Substitutions in a minibinder against a bacterial Rrf2 family regulator

The binder covered a largely helical, largely nonpolar surface of a group III Rrf2 family transcriptional regulator, with loops and a few charged side chains along its borders. The 89-residue binder faced this surface with its second and third helices and the loop between them. All structures and binding effects described here were computed, and none was measured.

Target sequence: MACSRFAVAIHLLTLATLAGADGTGRSGGAPTSARMAESVGTNPVVVRRLLGLLREAGLVTSRAGPGGGWRTTGPPEGTTLLDVYRAVTCDSVLPLADADAAGACPIGREVHRALDAVVAEAQAAMERGLAAVSLADILADVRAGCPGCEVGPVASTTRLAGEAP

Starting binder sequence: GGGDDDEMRRLRRWIRKIFKNEEIQEAADALFEFFDEFQELFKFLKHLASGKHSGKFRKSLKEAYRAFMEAFFKALDKLDKAEEKLKNS

Folding the sequences together gives this model.
């Protein structure tokens, strides 16, 4: 389901942004895919696949080796939920509403053609809503609801508010 | 889940009862599958928008949902008009 991939992708971007946005100047905390999978509570293979899609879309980058991990490519104010949706959504069209479908009777073709326009209008309306919301907007709610929101087991002492103990 | 899923199932059954033409029924089924996917997305976004600092997000989401539902009912209206044209021929 496209919704679950989208939800996990937003969670991954939140983790990558919060780890990189530590106000102490510490940049070595970029989370690995394994640590992200623990936080999200899902299969690491799924997390790596979604991170690959986000990287292909230019929303994250990775660095190999010790201290490596995943980080966002730009500030959260510059990333919309539409950017995330487009990066991880593999299906979006109504197959039977394709106006170019061959073999349908003349009335069936006219109905599908008319539906294509309305479906495109519905898609555009949804996309406008997603485009109006940035990752920064999401992070503002996360920080307000969880001031000490952490990445993994040690985060209770090292949070966004402070340094590692 | 809940009432939104039940309402869509009820509407789908109602539409199949009203539309007699098989091509129009198939188009209606495809339209409902399309809108079911987006209903699940809007459920998630509604949950995500429950935070204290989400006022702008909640407003944008409500406007988008309204526009989305208007387009859905326009699609149903087009199916209804197409079947009326068949009945008059």
């Amino acid at each position: 389901m496209a919704c679950s991939r989208f939800a996990v992708a937003i969670h991954l971007l939140t983790l990558a942004t919060l780890a990189g946005a530590d106000g102490t100047g510490r940049s070595g905390g970029a989370p690995t895919s394994a640590r992200m999978a623990e936080s999200v509570g899902t299969n690491p293979v799924v997390v790596r696949r979604l991170l690959g899609l986000l990287r292909e879309a230019g929303l994250v980058t990775s660095r190999a080796g010790p201290g490596g991990g995943w980080r966002t490519t730009g500030p959260p104010e510059g990333t919309t939920l539409l950017d995330v949706y487009r990066a991880v959504t593999c299906d979006s069209v109504l197959p039977l509403a394709d106006a170019d479908a061959a073999g349908a009777c003349p009335i069936g073709r006219e109905v599908h053609r008319a539906l294509d326009a309305v479906v495109a209008e519905a898609q555009a309306a949804m996309e406008r809503g997603l485009a109006a919301v940035s990752l920064a907007d999401i992070l503002a709610d996360v920080r307000a609801g969880c001031p000490g929101c952490e990445v993994g087991p040690v985060a209770s002492t090292t949070r966004l508010a402070g340094e590692a103990p | 889940g809940g009432g939104d899923d039940d309402e869509m199932r009820r509407l789908r059954r109602w539409i199949r009862k009203i539309f007699k033409n098989e091509e129009i029924q198939e188009a209606a089924d495809a339209l409902f599958e399309f809108f079911d996917e987006f209903q699940e997305l809007f459920k998630f976004l509604k949950h995500l928008a429950s935070g204290k600092h989400s006022g702008k997000f909640r407003k944008s989401l409500k406007e988008a949902y309204r526009a989305f539902m208007e387009a859905f009912f326009k699609a149903l209206d087009k199916l209804d008009k197409a079947e009326e044209k068949l009945k008059n021929s």

Each mutant was compared with the parent sequence, meaning the best design up to that point. Substitutions came in pairs, so their separate effects could only be inferred.

Mutant 1. The binder received Glu26Val and Ala75Lys. Glu26, in helix 2, had no stable contact with the target, while Ala75, in helix 3, lay against target Val118. Predicted affinity fell sharply, and the parent sequence was kept. The complex could not be modelled reliably. A long, charged lysine may have been hard to accommodate where a methyl group had met a nonpolar surface.

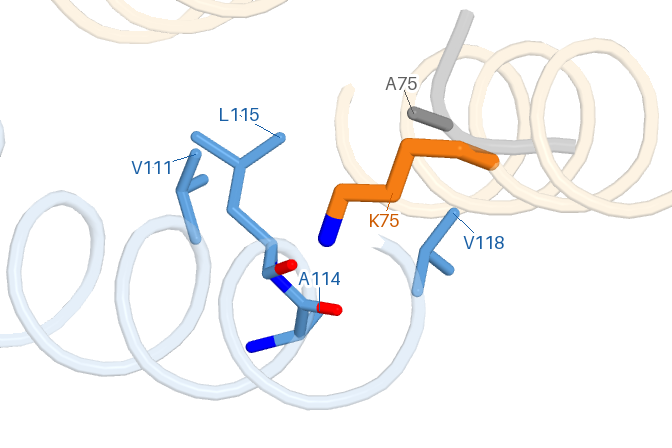
Ala75Lys beside target Val111, Ala114, Leu115 and Val118, with the old side chain in gray, the new one in orange and target residues in blue. Each close-up shows one of several predicted models, with close polar atoms joined by dashes; the description keeps to bonds found in a majority of the models.

Mutant 2. Phe38Val and Leu41Ile both lay in helix 2. Phe38 had touched target Met126, and Leu41 had touched Phe6, Tyr85 and Met126. Predicted affinity rose, and this mutant became the parent sequence. Val38 still met Met126, while Ile41 contacted Tyr85, Met126 and Leu130. In helix 3, binder Leu61 reached target Gly129 and binder Ala71 reached Glu121. Less bulk around Met126 may have let both helices settle closer.

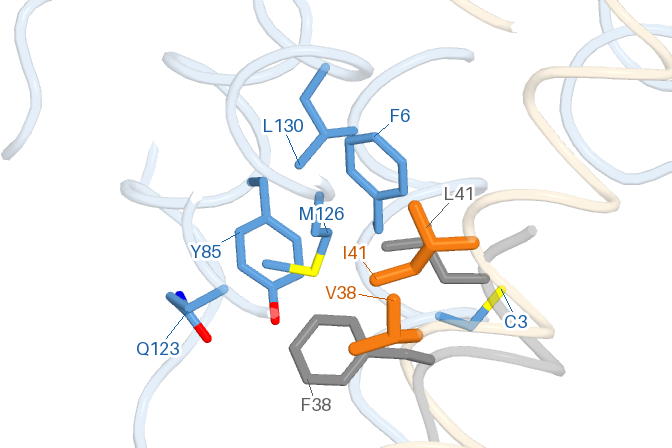
Leu41Ile and Phe38Val with target Phe6, Tyr85, Met126 and Leu130.

Mutant 3. Leu48Trp replaced a helix 2 residue resting on target Ile138, and Ser60Val a helix 3 residue that grazed Ala132. The pair was predicted to be harmful and was dropped. Trp48 touched Val142 as well as Ile138, and Val60 rested on Ala132, so the added contacts did not explain the decline.

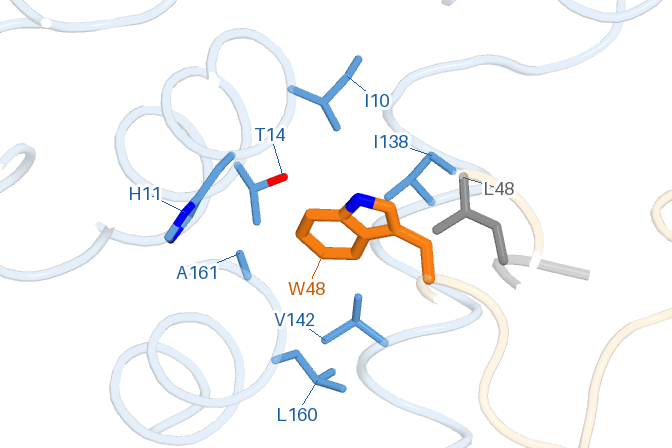
Leu48Trp near target Ile10, Ile138 and Val142.

Mutant 4. Ser60Val was next combined with Phe57Leu, which replaced a helix 3 ring lying on target Val133. Predicted affinity fell, leaving the parent sequence in place. Leu57 retained Val133 and Val60 met Ala132, but binder Ile41 lost target Leu130. Leucine may have filled the site less well than the ring, although Val60, a poor helix former common to this mutant and the previous one, could also have been responsible.

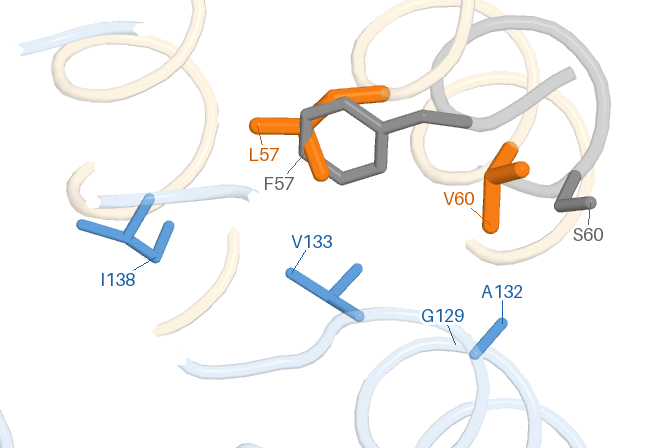
Phe57Leu and Ser60Val with target Gly129, Ala132, Val133 and Ile138.

Mutant 5. Leu31Trp and Leu45Arg altered helix 2, where Leu31 had brushed target Leu94 and Val119, and Leu45 had covered Gly129 and Leu130. A large fall in predicted affinity followed, and neither was retained. No dependable binding geometry emerged. Arginine would have brought a charge onto a nonpolar patch, and tryptophan may have been too bulky for position 31.

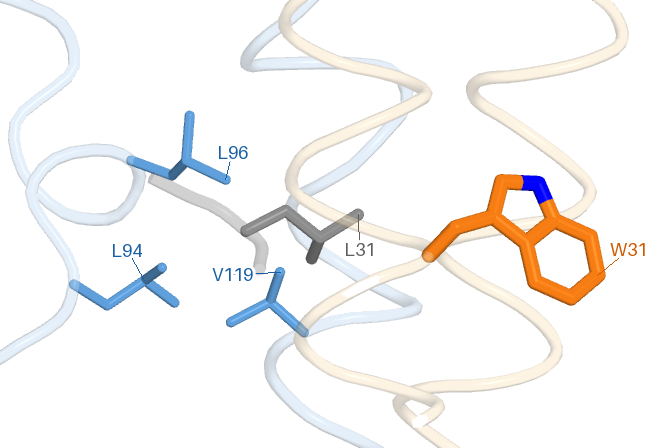
Leu31Trp, laid onto the earlier design's pose, near target Leu94, Leu96 and Val119.

Mutant 6. Glu23Ser removed a helix 2 side chain touching target Cys105, and Phe68Lys a helix 3 ring touching Ala122. These were predicted to be very harmful, so the parent sequence stood. The binder's placement became uncertain. Plausibly, the small, nonpolar Ala122 needed a hydrophobic cover and offered nothing to offset the charge of lysine.

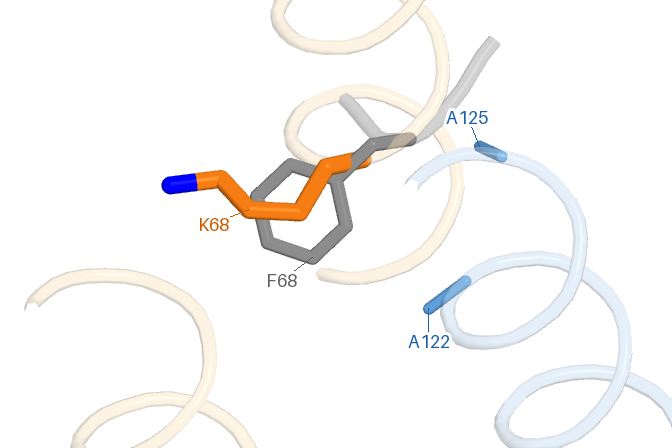
Phe68Lys opposite target Ala122 and Ala125.

Mutant 7. Phe34Leu was paired with Phe57Leu. Phe34, in helix 2, had spanned target Leu94, Val119, Ala122 and Gln123, and Phe57 had touched Val133. The mutant was set aside because predicted affinity fell. Leu34 met Val93, Ala122 and Gln123, and Leu57 met Val133 and Ile138. Binder Ala27 and Leu31 gained nonpolar contacts and Glu37 hydrogen-bonded to target Tyr85, but Ile41 and Leu45 lost Leu130, and Leu61 lost Gly129. Removing the rings may have loosened the packing in that region.

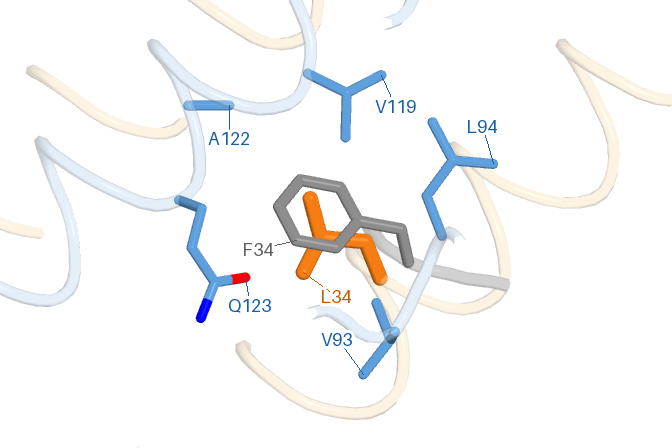
Phe34Leu among target Val93, Leu94, Val119, Ala122 and Gln123.

Mutant 8. Leu31Ile changed the residue that brushed target Leu94 and Val119, and Lys78Leu changed a helix 3 residue lying on Ala114 and Val118. The combination was predicted to be helpful and became the parent sequence. Ile31 fitted against Leu115 and Val119, Leu78 fitted against Ala114 and Leu115, and binder Phe34 gained target Pro95. The benefit probably came from enclosing Leu115 with nonpolar side chains from both helices.

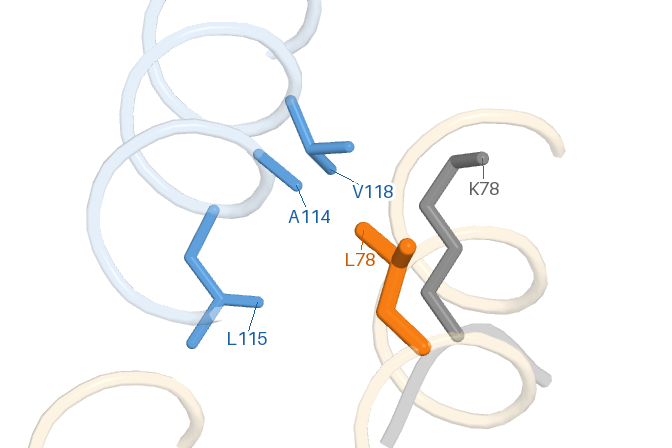
Lys78Leu with target Ala114, Leu115 and Val118.

Mutant 9. Phe34Tyr added a hydroxyl to the ring contacting target Pro95, Val119 and Ala122. Ala64Leu enlarged a helix 3 residue that lay lightly on Ala125, Arg128 and Gly129. Predicted affinity fell steeply, and both were discarded. Tyr34 hydrogen-bonded to Gln123 and touched Val93, Leu94 and Val119, but left Pro95 and Ala122. Leu64 only grazed Ala125 and Gly129. Binder Ile41 lost target Cys3 and Leu130, and Phe42 lost Met126, suggesting that one or both larger side chains had nudged helix 2 out of place.

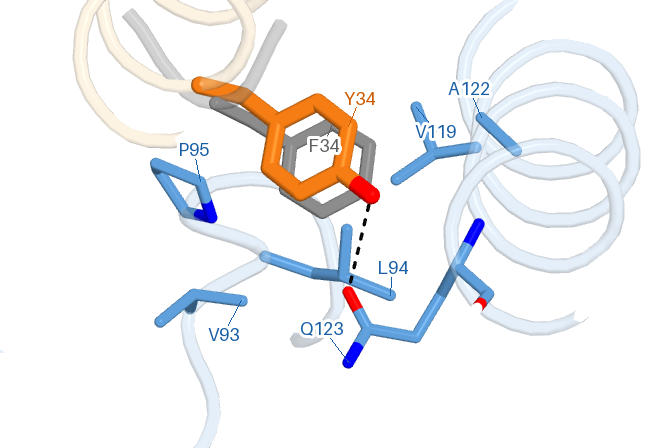
Phe34Tyr with target Val93, Leu94, Pro95, Val119, Ala122 and Gln123.

Mutant 10. Ala27Lys and Ala71Glu lengthened a residue in each interface helix. Ala27 had scarcely reached target Leu115, and Ala71 had touched Glu121 and Ala122. With a rise in predicted affinity, this mutant took over as the parent sequence. Lys27 lay along Val111 and Leu115 and hydrogen-bonded to His112, which suggested a good match for a long carbon chain with a polar tip. Binder Phe35 gained target Val118, and Lys85 gained Ile107. Glu71 kept the alanine's contacts, while binder Lys74 lost its salt bridge to Glu121, so the glutamate's contribution was unclear.

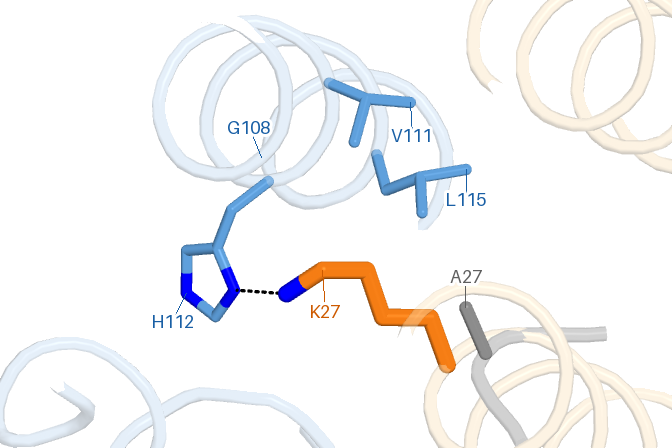
Ala27Lys beside target Val111, His112 and Leu115.

Mutant 11. Phe57Gln and Ala82Trp both lay in helix 3. Phe57 now rested on target Ala132, Val133 and Asp137, and Ala82 on Val111. The substitutions were predicted to be harmful and were not adopted. Gln57 hydrogen-bonded to Asp137 and the backbone of Ala132, and Trp82 touched Gly108 and Val111. Binder Lys27 gained packing against His112 but lost Val111, while Ile31 lost Val119 and Phe35 lost Val118. Hydrogen bonds may not have made up for the ring, or tryptophan may have crowded helix 2.

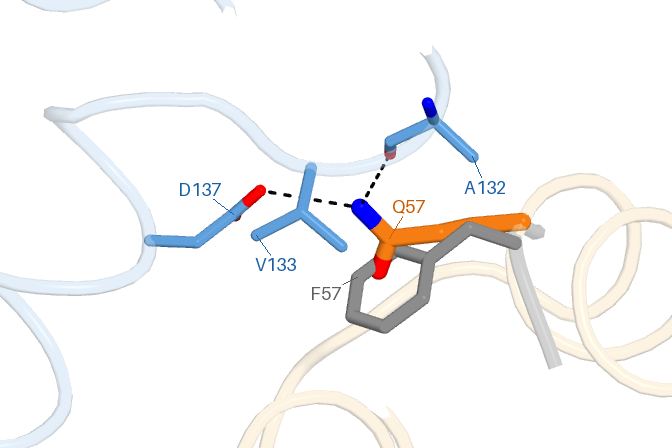
Phe57Gln with target Ala132, Val133 and Asp137, with the old binder laid onto the new pose.

Mutant 12. Lys52Arg changed a loop residue in marginal contact with target Asp141, and Ala67Asp a helix 3 residue in marginal contact with Ala125 and Arg128. Predicted affinity was essentially unchanged, and the parent sequence remained. Arg52 still only skimmed Asp141, whereas Asp67 formed a salt bridge with Arg128. At this border, the ion pair may only have repaid the cost of displacing water.

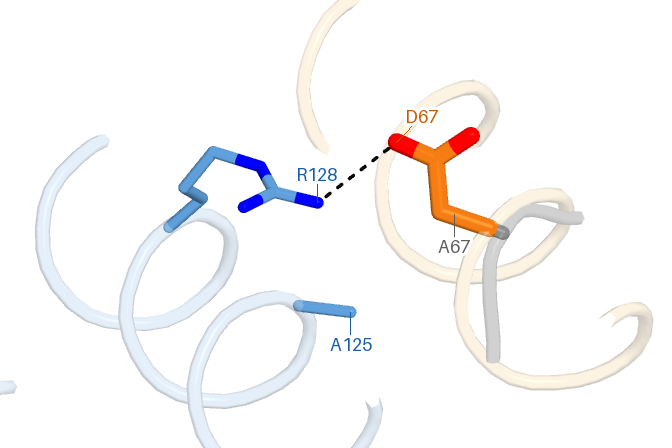
Ala67Asp near target Ala125 and Arg128.

Mutant 13. Ile24Glu and Lys46Leu replaced helix 2 residues that had no persistent contact with the target. They were predicted to be harmless but offered no advantage, and were not kept. Glu24 lightly touched Ala104, Arg109 and His112, while Leu46 stayed out of contact. The binder shifted, bringing its Phe19 onto target Gly108, Val111 and His112, while Lys27 left Val111 and Leu115, and Phe35 left Val118. These gains and losses apparently cancelled.

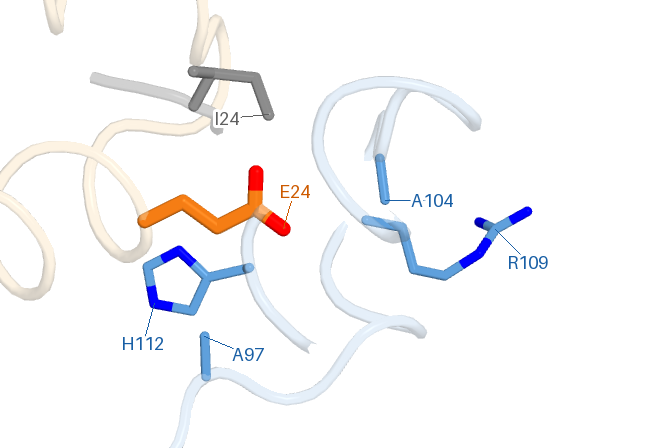
Ile24Glu near target Ala104, Arg109 and His112, with the old binder laid onto the new pose.

Mutant 14. Phe34Gln replaced the ring set among target Pro95, Val119, Ala122 and Gln123, and Glu71Asp shortened the side chain touching Glu121 and Ala122. Predicted affinity dropped greatly, and the parent sequence was retained. No reliable complex was obtained. A polar amide probably suited the mostly nonpolar pocket poorly, though aspartate could also have weakened helix 3.

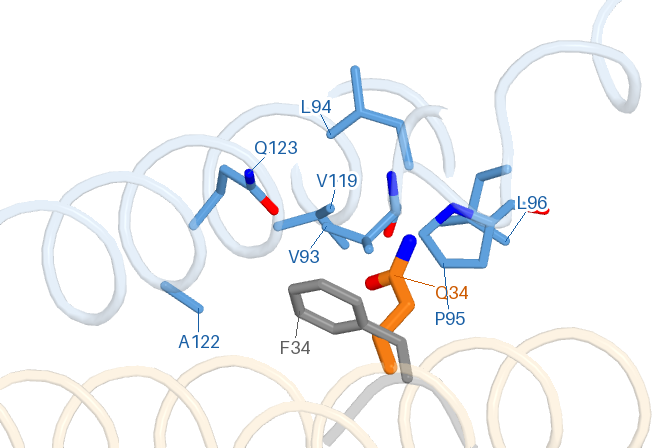
Phe34Gln, laid onto the earlier design's pose, among target Pro95, Val119, Ala122 and Gln123.

Mutant 15. Val38Ile enlarged the residue on target Met126, and Leu78Ile reshaped the one on Ala114 and Leu115. Little change in affinity was predicted, so neither was carried forward. Ile38 added Ala122 and Ile78 kept the leucine's partners, while binder Lys74 lost Val118 and Leu79 lost Leu115. Both positions seemed to tolerate similar branched, nonpolar side chains.

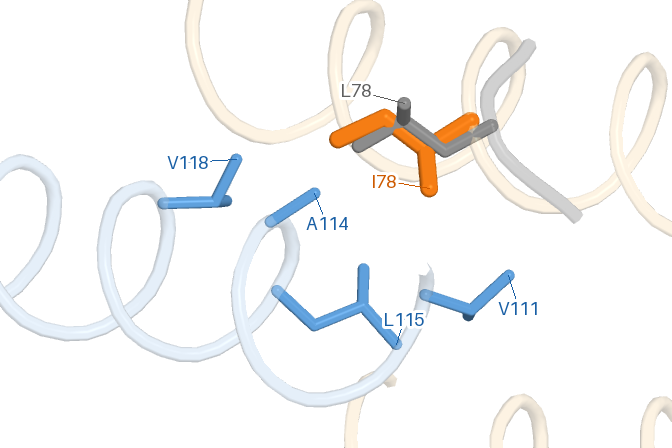
Leu78Ile with target Val111, Ala114, Leu115 and Val118.

The best design overall was mutant 10, carrying Ala27Lys, Leu31Ile, Phe38Val, Leu41Ile, Ala71Glu and Lys78Leu. Its predicted affinity was far above that of the starting binder, and its interface was modelled with confidence.

Final binder sequence: GGGDDDEMRRLRRWIRKIFKNEEIQEKADAIFEFFDEVQEIFKFLKHLASGKHSGKFRKSLKEAYRAFMEEFFKALDLLDKAEEKLKNS

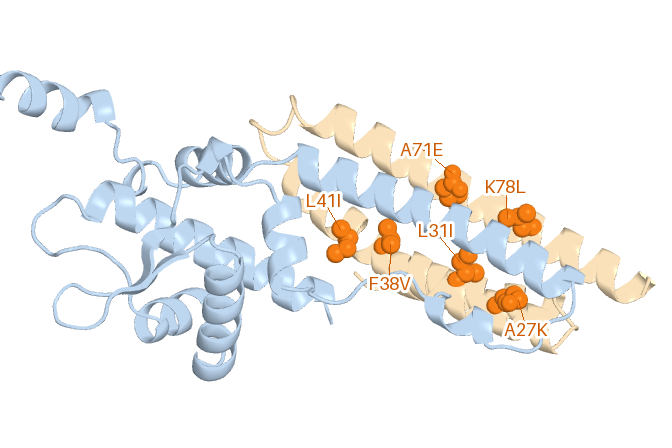
The final complex, with the target in pale blue, the binder in pale orange and side chains differing from the start as orange spheres.

The predictions favored a close-fitting nonpolar strip across two binder helices. Branched aliphatic residues suited positions 31 and 78 around target Leu115, and positions 38 and 41 around Met126. Lysine at 27 could both cover Val111 and Leu115 and hydrogen-bond to His112. Phe34, Leu45, Phe57 and Phe68 appeared worth preserving, and every mutant replacing Phe34 or Phe57 had lower predicted affinity, although always with a second substitution present. Binder Phe44, on target Phe6, Ala7 and Ile10, and His53, at Asp141, also formed part of the interface but were never varied.

The predictions argued against charges at positions 45, 68 and 75, polar groups at 34 and 57, and tryptophan at 31, 48 or 82. Mutants that added hydrogen bonds while losing nonpolar packing fared worse, and one that added a salt bridge at the border brought no predicted gain.